# A nanobody interface on a DUF771 domain protein

The binder covered a surface of helices, strands and loops on a DUF771 domain-containing protein from Limosilactobacillus. All structures and outcomes described here were computed, and none was measured.

Target sequence: MSKVSLSNLEISIPDNLVVIPKTELDRLWNDELVGRMWGITDVAKRLGVSDKWVRNEILYNPRFKLEIENLKLQGVVIKGPGTSPWRFQASKFGPWLDNHIQNFKWS

Starting nanobody (VHH): EVKLVESGGGLVQPGGSLRLSCAASGSDVDFPDMGWYRQTPGKQRDLVADIEIFGTTYYGDSVKGRFTISRDNTKNTVYLQMNSLKPEDTAVYYCYGEDSDGDIYWGQGTQVTVSS

Predicted structure:
Amino acid sequence: MSKVSLSNLEISIPDNLVVIPKTELDRLWNDELVGRMWGITDVAKRLGVSDKWVRNEILYNPRFKLEIENLKLQGVVIKGPGTSPWRFQASKFGPWLDNHIQNFKWS
Amino acid sequence: EVKLVESGGGLVQPGGSLRLSCAASGSDVDFPDMGWYRQTPGKQRDLVADIEIFGTTYYGDSVKGRFTISRDNTKNTVYLQMNSLKPEDTAVYYCYGEDSDGDIYWGQGTQVTVSS
Repeated sequence: MSKVSLSNLEISIPDNLVVIPKTELDRLWNDELVGRMWGITDVAKRLGVSDKWVRNEILYNPRFKLEIENLKLQGVVIKGPGTSPWRFQASKFGPWLDNHIQNFKWS
Repeated sequence: EVKLVESGGGLVQPGGSLRLSCAASGSDVDFPDMGWYRQTPGKQRDLVADIEIFGTTYYGDSVKGRFTISRDNTKNTVYLQMNSLKPEDTAVYYCYGEDSDGDIYWGQGTQVTVSS
């Protein structure tokens, strides 16, 4: 941590930029995910893969059967009945993806 | 091309039973999710039951306890055992399958009529 207290210092801020506290930036980033529901396309974009990859390597892969079922019980992963799409609670499924990056078959 | 073909419909008396089958034909398509909808004239299709690749099932409230869905993954075939049939079960029953790309395939439908 660096702290500098200076009087009479001026810094020019371009019109297209703003200065905000780091805590406010962190809060805004958390608001991106809290209350947000993802579809498969959102998950695919976060991982840099296709929708088919997400289905085959995560959702329908027997390696994650028990974990996906547990996430369904928690409401983090939702497969609607019938032809309803998959949905994911972004604020909780995102961290799950990060914790499992090394377990996916990337090729 | 992939086709879903229903069979087992027909006329049955109230309290009777029918077993519907739906087989997928086509070389390369697996259906992680399969199931059944039904439709009466002038109404939207209603979900009857579905079954996921790992065995998780769902039933519509009006058929729960009377209908049983099952699947044979080696044949890409889904079955619907319908017991204790009521006149309200009269409808065209449509098979569906969702492939790993998320594309939904529908059968042509089979008529089930429950009447004395």

Numbering runs sequentially along each chain, not by an antibody scheme. Each trial made replacements in the incumbent, the leading design at that point.

## CDR2 and the target loop at G82

Introduced into the starting binder, F54I/T56H was a setback for predicted binding. In CDR2, F54 had rested against target Y60, P62 and K65, whereas isoleucine kept only K65, and H56 merely grazed the target. Binder D33 and D50 also lost hydrogen bonds to target Y60 and G82, respectively. These losses apparently outweighed a new contact between binder S100 and target K52.

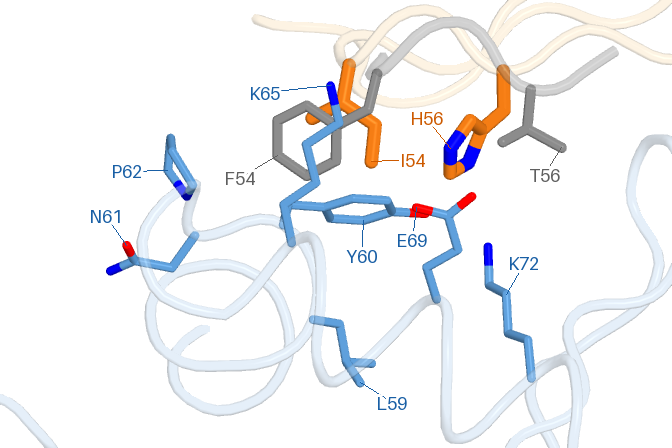
F54I/T56H near target Y60, P62, K65 and E69, with old side chains gray, new ones orange and target residues blue. Only one of the repeated predictions is pictured each time, with dashes for its possible hydrogen bonds; a bond that most other predictions lack is treated as absent in the text.

Per the model, D33I/Y96Q probably left recognition of the target intact. Position 33 in CDR1 traded a hydrogen bond to target Y60 for packing against target K79. In CDR3, Y96 had lain against target G82 and T83, but glutamine only brushed T83, and framework Y37 lost its hold on that loop. The contacts did not explain this tolerance. The starting design remained the incumbent.

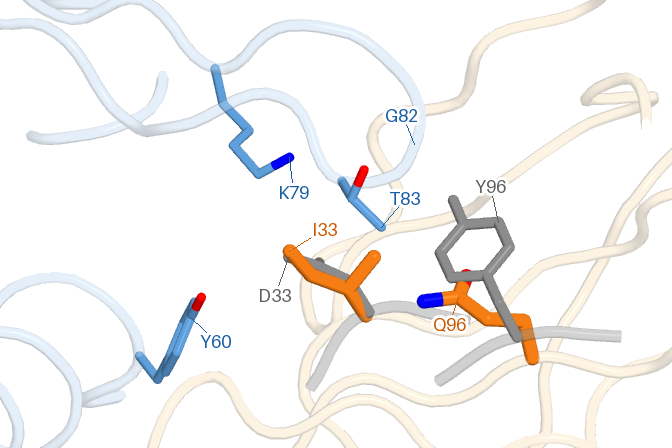
D33I/Y96Q with target Y60, K79, G82 and T83.

With Y96K/S100L, predicted binding got worse. K96 hydrogen-bonded to the target G82 backbone but gave up the tyrosine's packing, while L100, like the serine, only skimmed the helix around target K52. Binder E98 lost its salt bridge to target R55, and framework Y37 and L47 each loosened on the target loop.

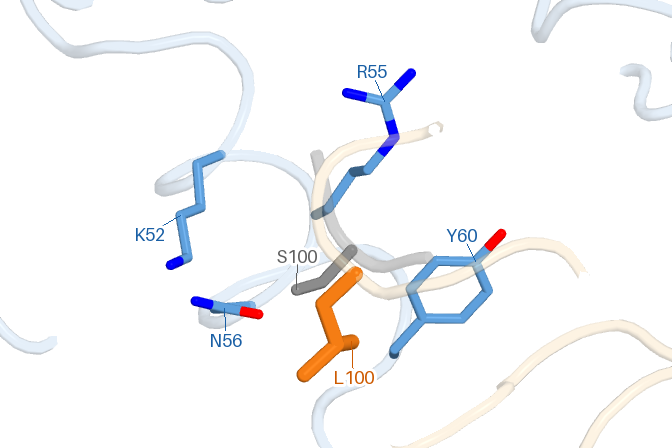
S100L beside target K52, R55, N56 and Y60.

Owing to D50R/D101T, the modelled complex weakened sharply, and the binder could not be placed reliably. D50 in CDR2 had hydrogen-bonded to the target G82 backbone, and D101 in CDR3 had contacted target K52 and R55. A bulky arginine may not fit so close to the loop, although neither replacement was tested alone.

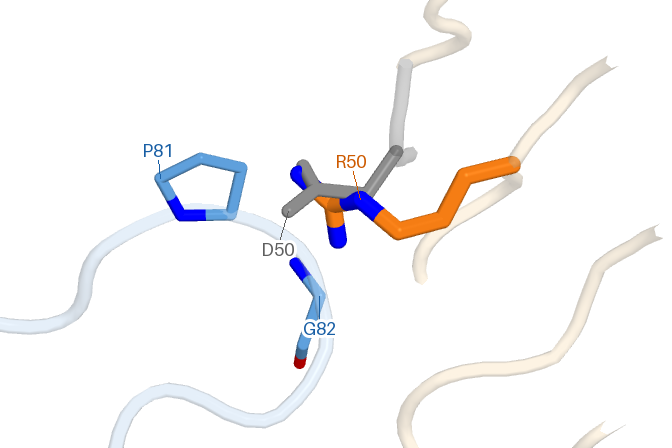
D50R beside target P81 and G82.

In this binder, F54Y/Y58R was a neutral change for predicted binding. Y54 retained only target K65, and binder Y37 lost a hydrogen bond to target T83. In CDR2, R58 preserved the tyrosine's packing against target P81 and added hydrogen bonds to the backbone of target K79 and G80, possibly offsetting those losses. The pair was not retained.

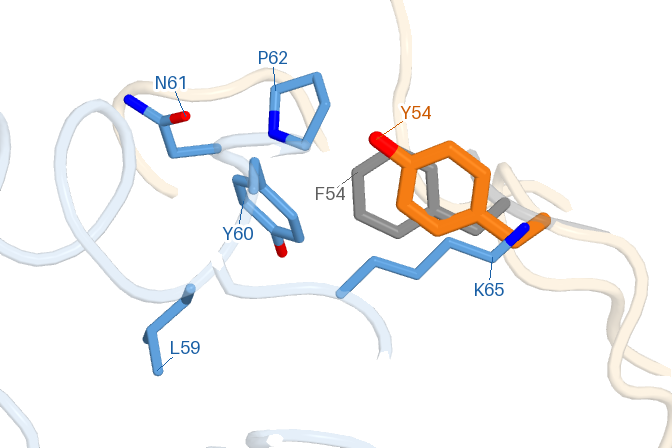
F54Y near target Y60, P62 and K65.

## The CDRs around target Y60 and T83

According to the model, D33E/E98Q probably enhanced recognition of the target. D33 had hydrogen-bonded only to target Y60. The longer glutamate kept that bond, added one to target W86, packed against Y60 and K79, and formed a salt bridge with K79. Q98 surrendered the salt bridges of E98 to target R55 and K79, while binder S100 gained contact with target K52. The acid may have been better placed at position 33. Both replacements entered the incumbent.

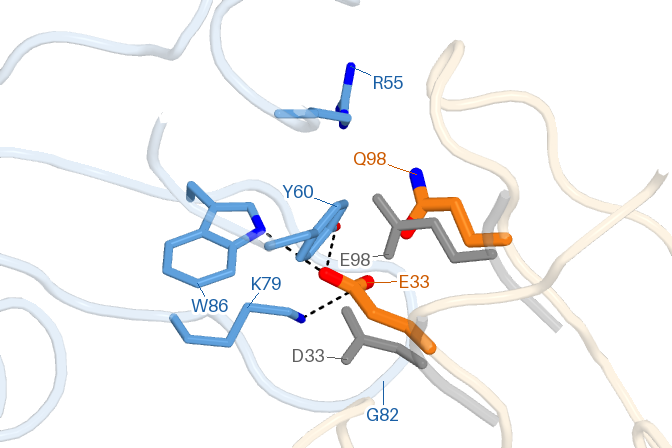
D33E/E98Q with target R55, Y60, K79 and W86.

With F54V/S100N, predicted binding stayed where it was. V54 still met target Y60, P62 and K65 and added a backbone hydrogen bond to K65, suggesting that a ring was not essential. N100 lay against target K52 and N56 without the serine's hydrogen bond to N56. Binder E33 and D50 lost some contacts, while binder E52 gained one with target Y60. The incumbent was unchanged.

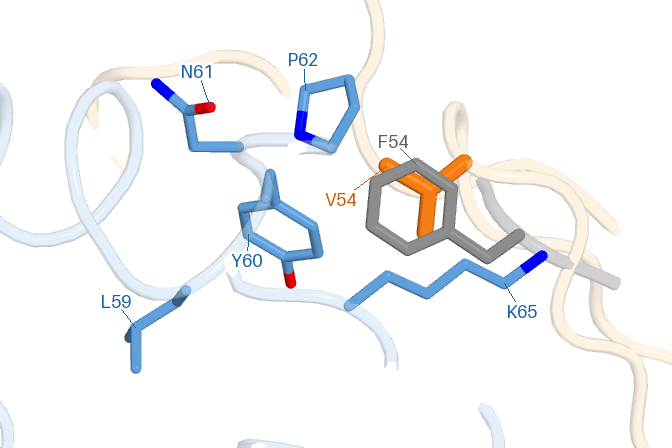
F54V near target Y60, N61, P62 and K65.

As a result of T56R/Y96T, the predicted complex weakened. R56 turned the threonine's hydrogen bond to target E69 into a salt bridge, but brought positive charge close to target K72. T96 made no lasting contact where tyrosine had bonded to and covered the G82–T83 loop, and framework W106 lost target T83. Repulsion and lost packing could both have contributed.

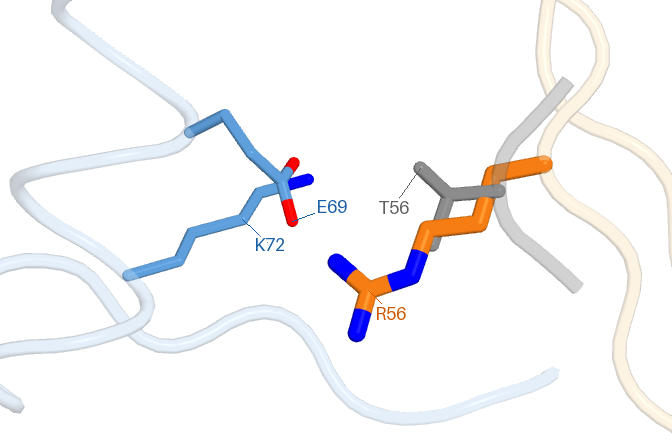
T56R with target E69 and K72.

Introduced into the incumbent, E52Q/Y96H was a setback for modelled binding. Neutralizing E52 in CDR2 removed a like-charge encounter with target E69, but also a salt bridge to target K72. H96 kept only the packing against target G82, losing the hydrogen bond and the reach to T83. Binder E33 also lost several contacts.

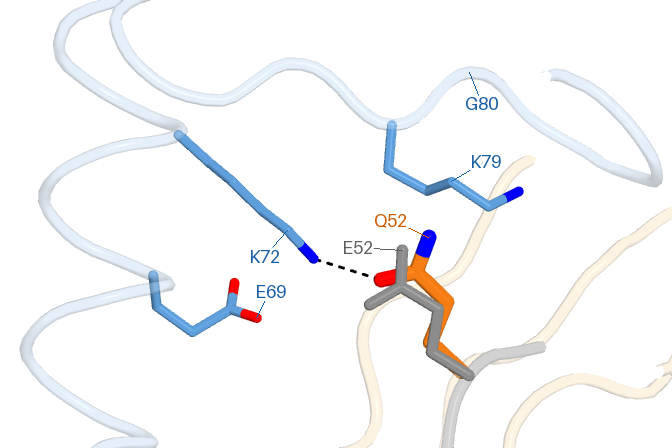
E52Q with target E69, K72, K79 and G80.

Per the model, Y96P/I104T probably impaired recognition severely. Both CDR3 residues had lain against target T83. P96 no longer engaged the target, T104 barely reached it, and binder W106 lost T83 as well, so much of the nonpolar cover over this threonine disappeared. Proline may also have distorted the binder's backbone.

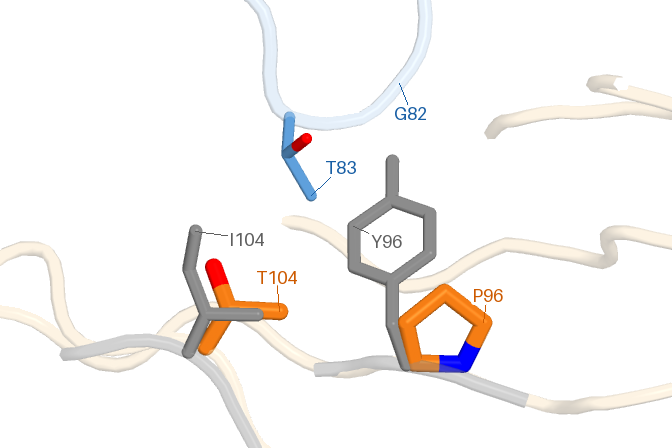
Y96P/I104T beside target G82 and T83.

For P32R/Y58T, predicted binding got worse. R32 in CDR1 kept the proline's contact with target Y60 and added a hydrogen bond to target N56, while T58 still met target P81. The cost seemed to lie elsewhere: binder E33 lost its bond to target W86 and its packing against K79, and binder D50 lost its bond to target G82.

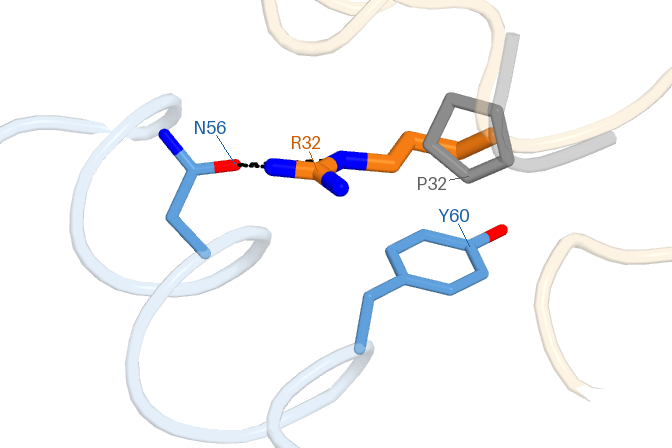
P32R with target N56 and Y60.

## CDR3 and the target helix at K52

Owing to D101S/G102D, the modelled complex weakened greatly and had no dependable arrangement. In the incumbent, D101 had formed a salt bridge with target K52, and G102 had lain at the edge of target R55. Replacing glycine may have restricted the CDR3 backbone, but the two effects could not be separated.

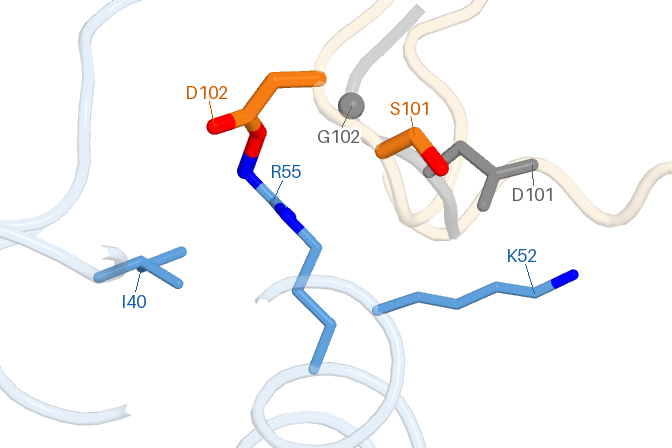
D101S/G102D with target I40, K52 and R55.

Introduced together, S100D/D101A was an improvement for predicted binding. D100 kept the serine's contact with target K52 and hydrogen bond to target N56, and added packing against N56. A101 gave up the salt bridge to K52 and only grazed target R55, so that bridge was dispensable in this setting. An acid at position 100 may have suited the basic helix better. Both replacements were carried forward.

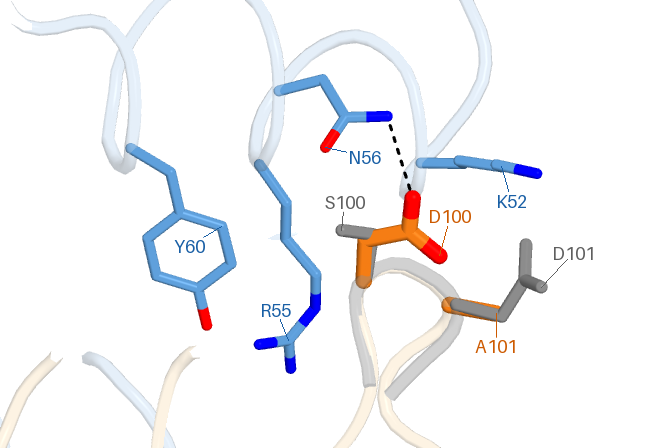
S100D/D101A with target K52, R55, N56 and Y60.

The model indicated that E33R/I104M probably impaired recognition severely, leaving the binder's position uncertain. E33 had by then formed salt bridges to both target R55 and K79, alongside its bonds to target Y60 and W86. Arginine would bring positive charge into this basic site, a plausible cause, although the replacement of I104 beside target T83 may also have mattered.

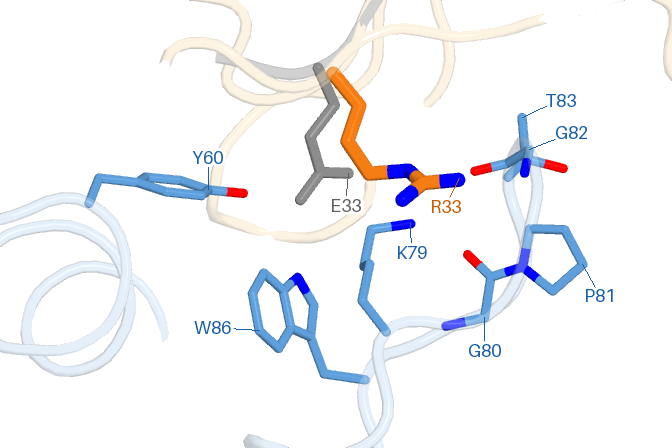
E33R, with the variant laid onto the earlier design's pose, near target Y60, K79 and W86.

With T56H/D100H, predicted binding declined. H56 bonded to and packed against target E69, which the threonine had only grazed. H100 kept the hydrogen bond to target N56 but exchanged target K52 for Y60. Removing negative charge near the lysine may have cost more than the new contacts returned.

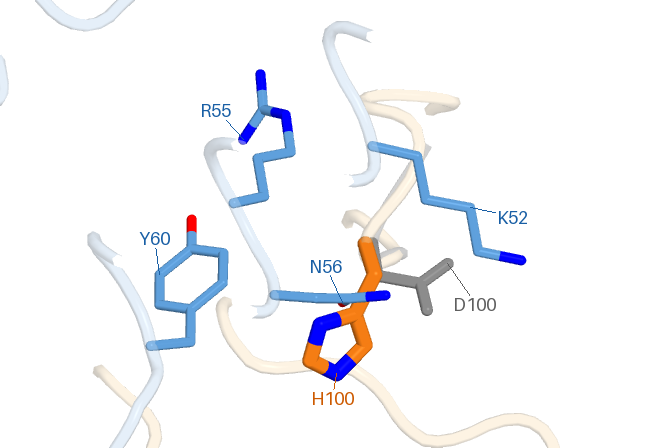
D100H with target K52, R55, N56 and Y60.

Because of D99S/D100N, the modelled complex weakened. Position 99 remained marginal to target R55, and N100 reproduced the aspartate's contacts with target K52 and N56. Binder I53 gained packing against target Y60, while binder E33 lost its packing against target K79. With contacts so similar, the removal of two negative charges near a basic helix was a likely explanation.

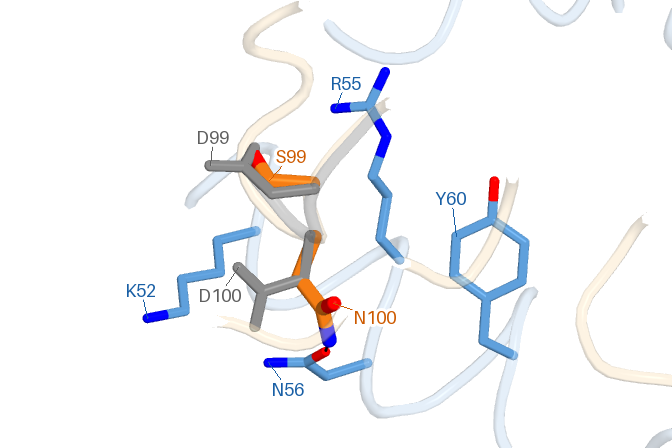
D99S/D100N with target K52, R55, N56 and Y60.

## CDR1 and the surroundings of target Y60

Placed in the incumbent, P32A/Y96T was a large setback for predicted binding. A32 still met target Y60, but T96 again failed to engage target G82 and T83. Binder E33 also lost its bonding and packing with Y60 and its packing against target K79, suggesting a disturbance on both sides of the interface.

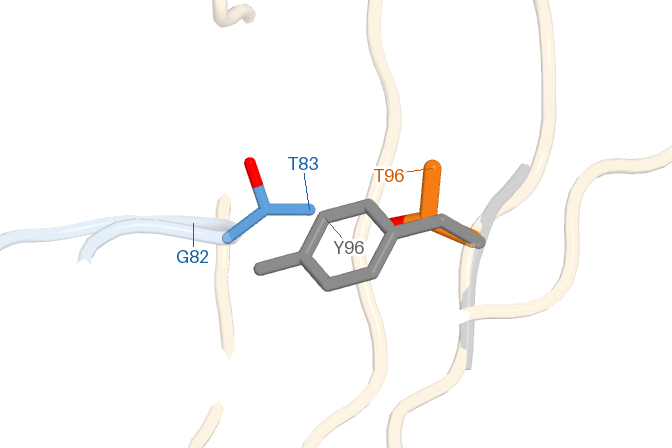
Y96T beside target G82 and T83.

Per the model, P32V/A101L probably impaired recognition substantially. V32 preserved contact with target Y60, and L101 reached target K52, which alanine had not. However, binder E33 lost its packing against target Y60 and K79 and its bond to target W86. The rigid proline may have helped position its neighbor, though E33 also lost contacts in some variants that kept P32.

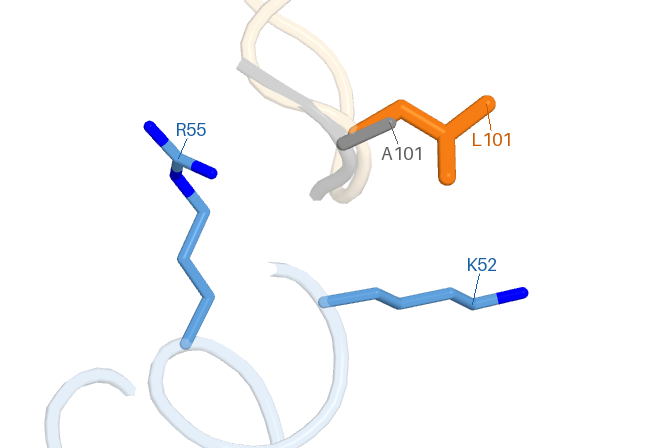
A101L with target K52 and R55.

With M34S/I53F, predicted binding got better. Position 34 in CDR1 made no lasting target contact as either methionine or serine. In CDR2, I53 had only brushed target Y60, whereas phenylalanine packed against it. This added aromatic contact was the most visible explanation, although an indirect effect of S34 could not be excluded. Both replacements were retained.

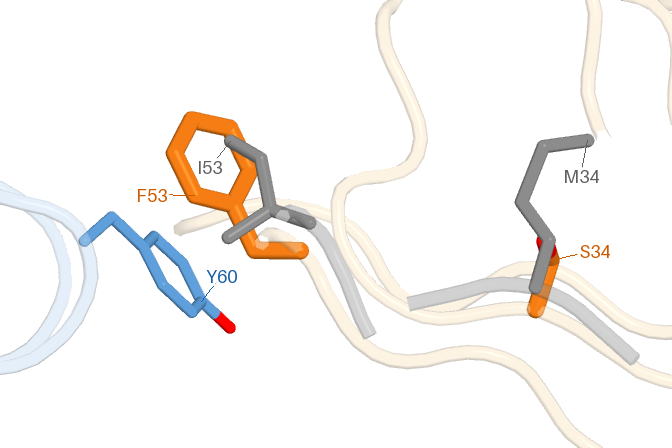
M34S/I53F with target Y60.

## What the target favored

The best design carried D33E/M34S/I53F/E98Q/S100D/D101A. Its predicted binding was far better than that of the starting nanobody, and its modelled interface was moderately confident.

Final sequence: EVKLVESGGGLVQPGGSLRLSCAASGSDVDFPESGWYRQTPGKQRDLVADIEFFGTTYYGDSVKGRFTISRDNTKNTVYLQMNSLKPEDTAVYYCYGQDDAGDIYWGQGTQVTVSS

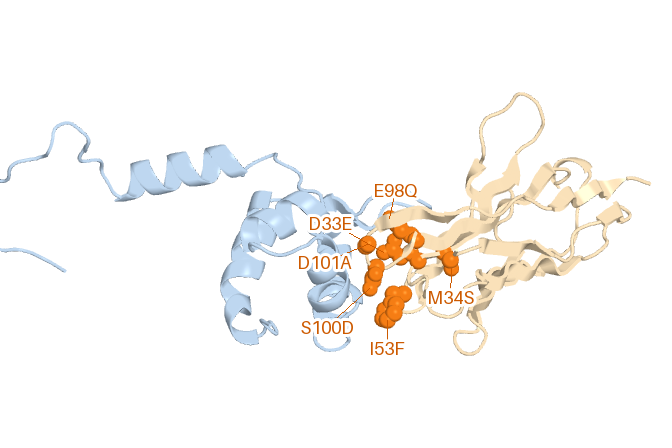
The whole final complex, with the target pale blue, the binder pale orange and side chains that differ from the start as orange spheres.

The predictions favored acids at particular binder positions: E33 reaching target R55, K79, Y60 and W86, D100 beside target K52 and N56, and E52 paired with target K72. Binder D50 supplied a hydrogen bond to the target G82 backbone. Placement appeared to matter more than total charge, since the acids at positions 98 and 101 were lost in improved designs.

They also favored nonpolar cover on two patches. Binder P32, F53 and F54 surrounded target Y60, while binder Y37, L47, Y58, Y96, I104 and W106 enclosed the target's P81–T83 loop. Tyrosine was the safest choice at position 96, where only the glutamine variant held level. Positions 54 and 58 showed some tolerance.

Because replacements were paired, individual cautions remain inferences. The predictions argued against arginine at binder positions 33 and 50, histidine or arginine at 56, replacing P32 or G102, and removing the acids at 99 and 100. They also disfavored new contacts gained at the expense of those around binder E33.